# Mutating a minibinder against a Shewanella DUF6916 protein

The target, a DUF6916 domain-containing protein from Shewanella (possibly one domain of it): MHSIEDFNFKNIEAIKGELLLVEDTQGNSLSVTVRGVRTGSAHSGDYESFTTHLVDNEPQRIPQGSYNFSHSKIGQHFLFCTATSATDYEIVINRSKISQSPP

The starting 80-residue minibinder: SLEIDDLVVDPEGKSLQEIVILVGDFLNEFMERTVSPERYEEIPFEHAAIIREFQRRLGDGEDPQEAIRKAKEEVRELIQ

The site was largely β-strand, with loops at its margins. On binder helix 1, L16 lay against target N94, V20 against F80, and I21 against S66 and F78, while D25 and N28 hydrogen-bonded to target S66 and Q64, respectively. Binder helix 2 reached the target's F80–S85 stretch through F45, I51 and R52, and target V92, N94 and Y47 through Q55 and G59.

The structures and binding effects described here, however plausible, were computed and not measured. Each candidate was compared with the reference, the best design up to that point.

## Helix 1 at target N94 and S66

For L16F, the predicted call was binding sharply down. Binder L16 had rested on target N94, and with phenylalanine there the complex could not be placed with confidence. A rigid ring may have needed more room than this spot offered.

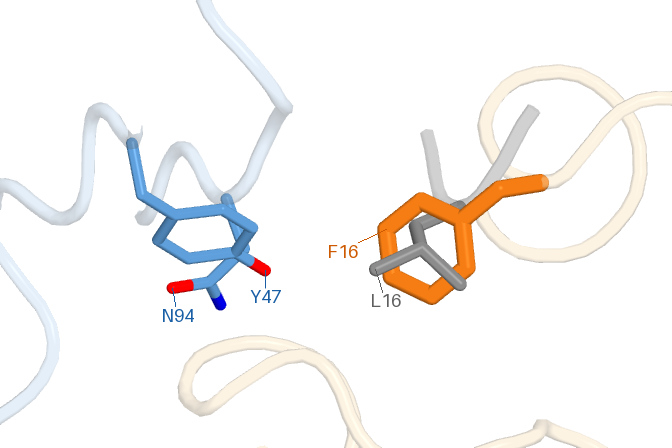
L16F laid onto the reference pose near target Y47 and N94, with the old side chain gray, the new one orange and target residues blue. Throughout, dashed lines are the polar contacts of just the one model drawn; the description keeps to bonds found in a majority of the models.

With D25Y, predicted affinity worsened greatly. The binder's aspartate had hydrogen-bonded to target S66, whereas the tyrosine candidate had no reliable binding mode. That left no contacts from which to read a cause.

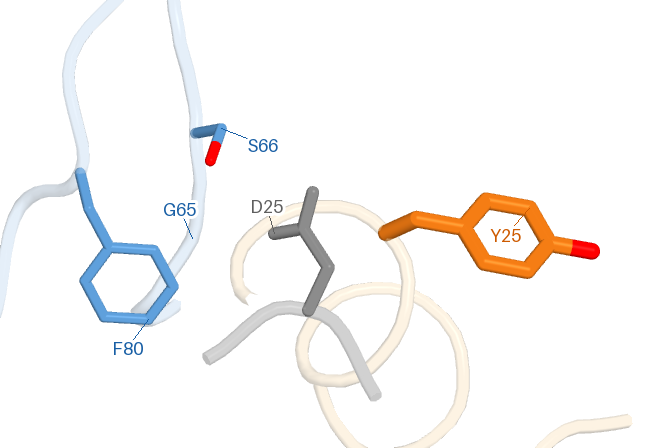
D25Y laid onto the reference pose, with target G65, S66 and F80.

## Around target Q64 and the outlying loops

Incorporating H47F was predicted to boost affinity. Histidine at this helix 2 position had only grazed target Q64, but phenylalanine settled against it. The larger, nonpolar ring probably covered the glutamine better, with no ring nitrogens needing hydrogen-bond partners. This candidate became the reference.

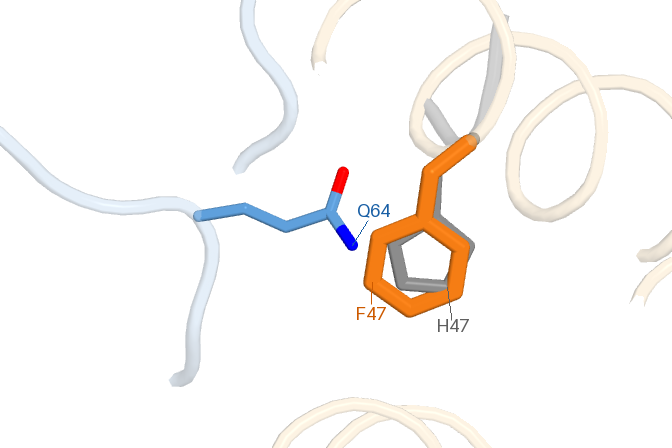
H47F beside target Q64.

Modelled binding came out flat for E12S. Neither side chain at this binder loop position made lasting contact with the target, so removing the charge apparently mattered little. E12 was kept.

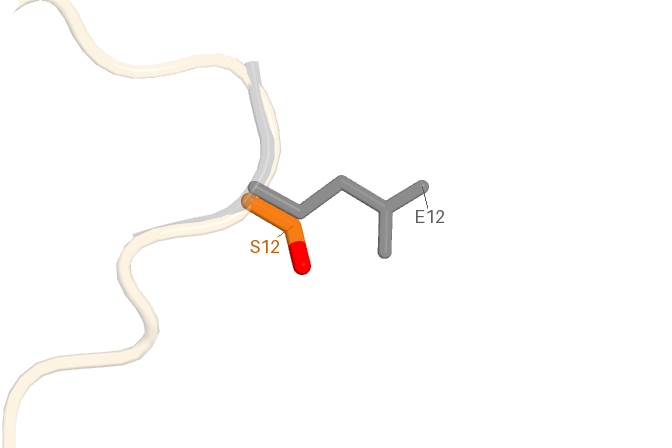
E12S, with no target residue near enough to draw.

N28W lowered predicted affinity steeply. Binder N28 had lain against target Q64 and hydrogen-bonded to both its backbone and side chain; tryptophan merely brushed it. On helix 2, R52 also lost its hydrogen bonds to target T82 and the A83 backbone, suggesting that the bulky indole had shifted the whole binder.

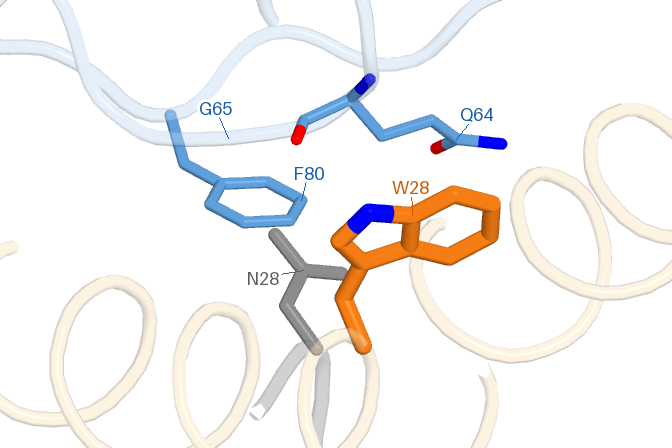
N28W with target Q64, G65 and F80.

N28D was expected to leave affinity about where it was. Aspartate kept the packing and a hydrogen bond to target Q64 and added contact with F80, although the backbone bond disappeared. Having nearly the shape of asparagine, it presumably fitted the same space. The reference kept N28.

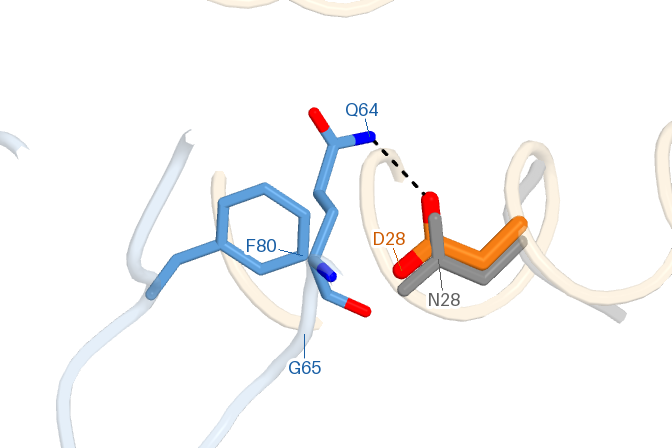
N28D with target Q64, G65 and F80.

The prediction for F45N was weaker binding. The binder's phenylalanine had spread across target A83, T84 and S85, while asparagine scarcely reached T84. Binder R52 again lost its bonds to T82 and the A83 backbone. The broad ring seemed to both cover this loop and steady the polar contacts beside it.

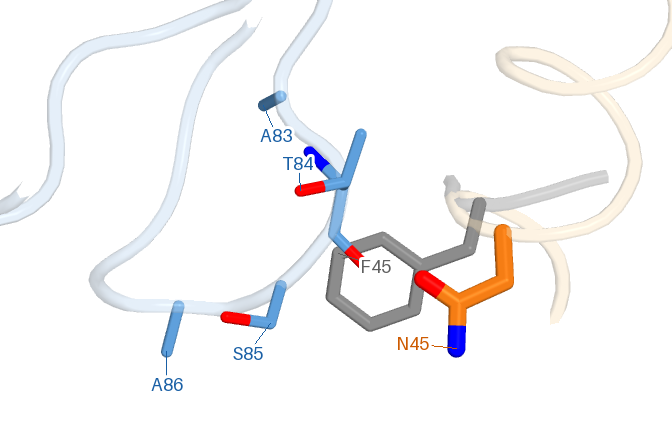
F45N with target A83, T84, S85 and A86.

Under N28Q, computed affinity declined. Glutamine still lay against target Q64 and hydrogen-bonded to it, but missed its backbone. Binder D60 gained a bond to target S41, while R52 lost its bond to T82. Since aspartate had given up the Q64 backbone bond at no clear cost, the extra methylene was the likelier problem.

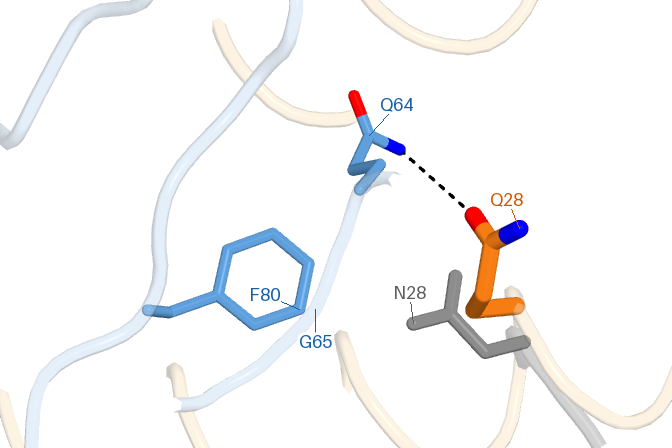
N28Q with target Q64, G65 and F80.

Introducing F47Y was predicted to reduce affinity. Where binder F47 had sat against target Q64, tyrosine made only glancing contact, much as histidine had. Both polar rings thus fared worse than phenylalanine, which pointed to a preference for a plain hydrocarbon ring.

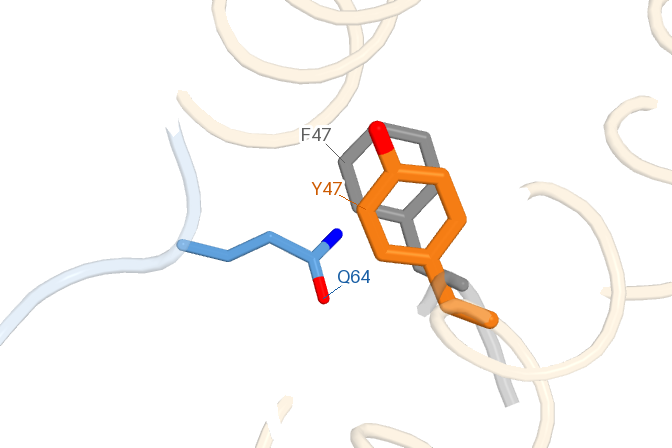
F47Y beside target Q64.

## The flanks of the two helices

For L58K, modelled binding was far down. Binder L58, on helix 2, had only skimmed target Y47, yet the lysine candidate could not be positioned with any certainty. So light a contact did not explain the loss. Leucine may have supported the binder's own packing, or a positive charge may have been unwelcome near target R95.

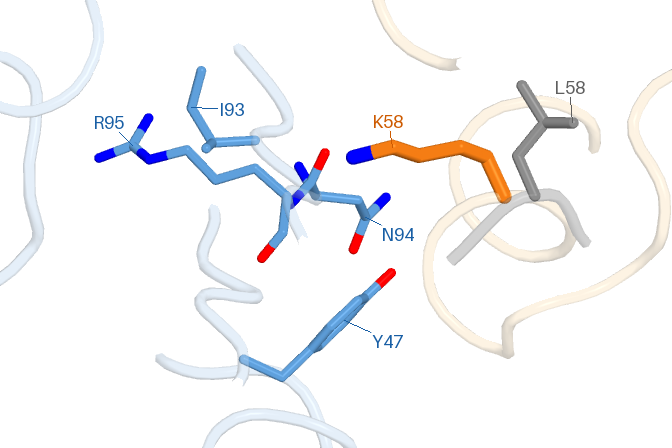
L58K laid onto the reference pose, with target Y47, I93, N94 and R95.

Predicted affinity worsened with E29P. Neither residue held a contact with the target, so the effect was probably indirect. Proline lacks the backbone NH that a helix needs, and it could have distorted binder helix 1 immediately after N28.

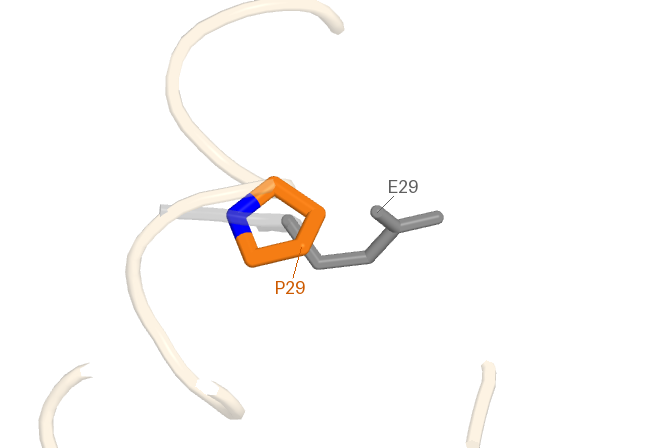
E29P, with no target residue within drawing range.

## The approach to target Q60 and Q64

N28Y was expected to cut affinity heavily. Tyrosine still leaned on target Q64 but made neither of asparagine's hydrogen bonds. The backbone of binder P44 gained a bond to Q64, while R52 lost its bond to target T82. All three larger replacements for N28 had now disturbed R52, consistent with a tight space in which extra bulk moved the binder.

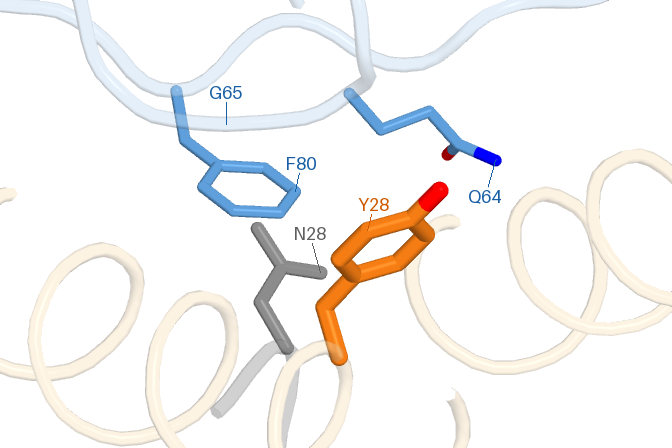
N28Y with target Q64, G65 and F80.

The computed call on P44Q was binding up. Proline at this helix 2 position had made no persistent target contact, and glutamine just reached target Q60. That touch alone hardly accounted for the gain; releasing proline's backbone constraint may have helped neighbouring binder F45 and F47 to settle. The reference now carried H47F+P44Q.

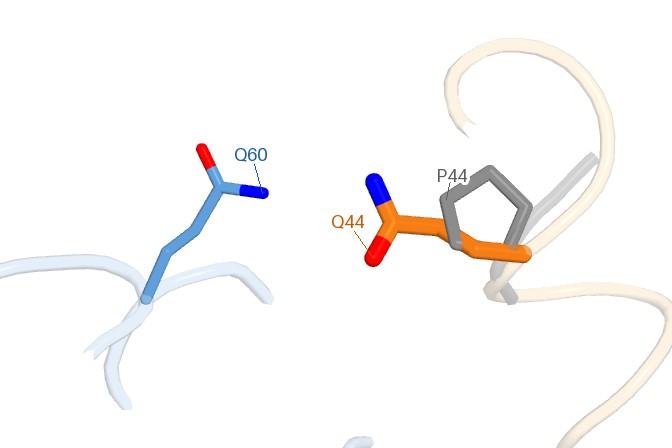
P44Q beside target Q60.

## Along the target's strands

With G59A, predicted affinity fell. The backbone of binder G59 had hydrogen-bonded to target Y47, and alanine exchanged that bond for packing on N94. Even a methyl group may have blocked the close approach or backbone geometry that glycine allowed.

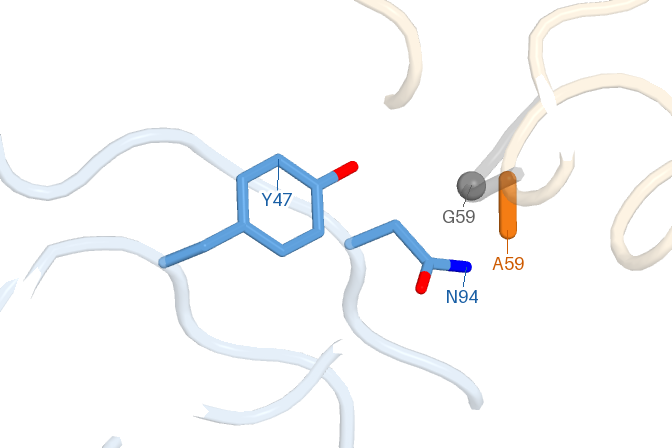
G59A with target Y47 and N94.

Incorporating L16I made no clear difference to predicted affinity. Isoleucine lay on target N94 just as leucine had. Taken with L16F, this suggested that the position accepted an aliphatic side chain of leucine's size more readily than a larger ring. L16 stayed.

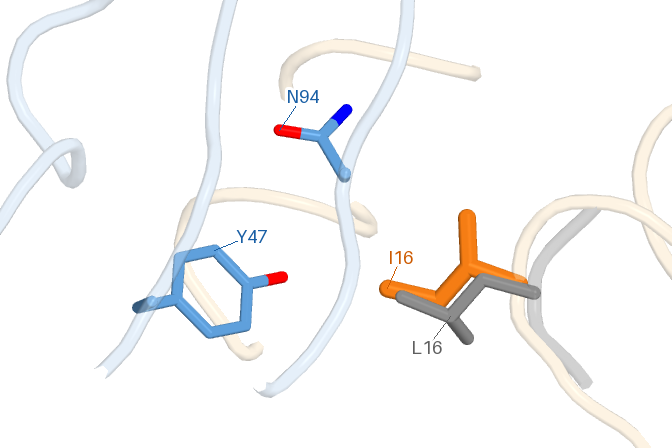
L16I with target Y47 and N94.

D25Y, tried again on the H47F+P44Q reference, left modelled binding essentially flat. The hydrogen bond to target S66 was lost, and tyrosine only grazed F80. The same mutation had been very damaging in the starting design, so the bond appeared dispensable in this background. Perhaps the helix 2 mutations held the binder more securely, though uncertainty in the earlier prediction could also have contributed. D25 was retained.

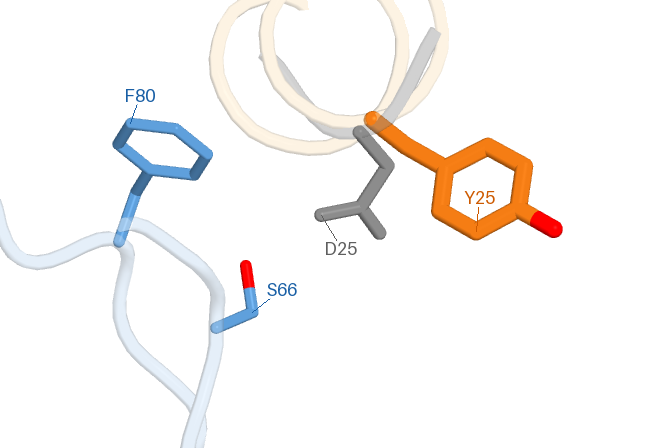
D25Y with target S66 and F80.

Q55R brought a large drop in computed affinity. Binder Q55 had packed on target V92, hydrogen-bonded to its backbone, and bonded through its own backbone to N94. Arginine kept the packing but traded both bonds for one to target T82. Binder R52 lost its bonds to T82 and the A83 backbone, and F47 came away from target Q64. The longer side chain seemed to compete with R52, unsettling helix 2.

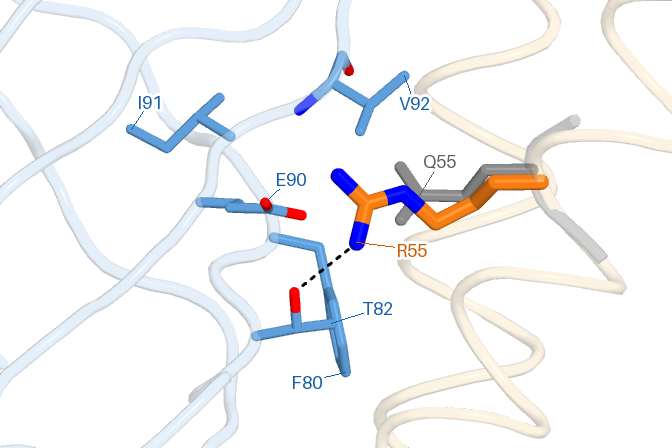
Q55R with target F80, T82, E90, I91 and V92.

L58I was predicted to leave affinity much the same. Like leucine, isoleucine made only marginal contact with target Y47. Set beside the lysine result, this suggested that hydrophobic character mattered more here than exact branching. The reference kept L58.

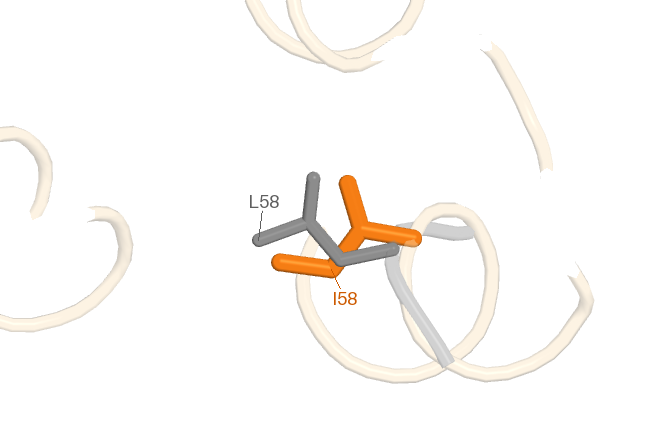
L58I, with no target residue close enough to show.

For G24V, the prediction was much weaker binding. Glycine on binder helix 1 had scarcely touched target F80, and valine packed directly on it. However, binder Q17 lost contact with target I93, V20 with F80, and I21 with F78. Valine probably acted as a wedge, lifting the helix off the sheet.

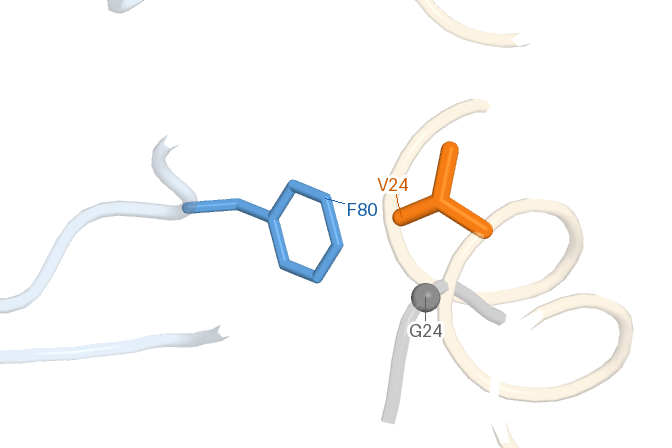
G24V beside target F80.

## The whole interface

The best design carried H47F+P44Q. It was predicted to bind far better than the starting design, with a confidently modelled interface.

Its sequence: SLEIDDLVVDPEGKSLQEIVILVGDFLNEFMERTVSPERYEEIQFEFAAIIREFQRRLGDGEDPQEAIRKAKEEVRELIQ

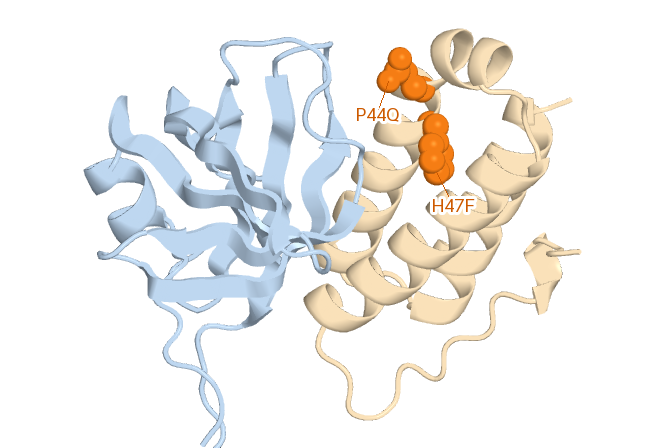
The final complex, with the target pale blue, the binder pale orange and the side chains at positions 44 and 47 as orange spheres.

Against this target, the predictions favored two helices lying close to the sheet. On binder helix 1, that meant leucine or isoleucine at 16 against target N94, glycine at 24 over F80, and a short asparagine or aspartate at 28 against Q64. Binder Q17, V20 and I21 also contacted the strands but were never varied, and the need for D25 depended on the background.

On helix 2, the predictions favored phenylalanine at 45 over target A83–S85 and at 47 against Q64, with glutamine rather than proline at 44. They also preferred glutamine at 55 for the V92 backbone, leucine or isoleucine at 58, and glycine at 59 beside target Y47. Binder I51 covered target F80 and T82, while R52 bonded to T82 and A83 and formed a salt bridge with E90. Neither was mutated, but R52 lost hydrogen bonds in several weaker candidates.

The mutations to avoid, by these predictions, were added bulk at binder positions 16, 24, 28 and 59, polar replacements for F45 or F47, arginine at 55, lysine at 58 and proline at 29. A new local contact did not pay when it came at the expense of those already seating the helices.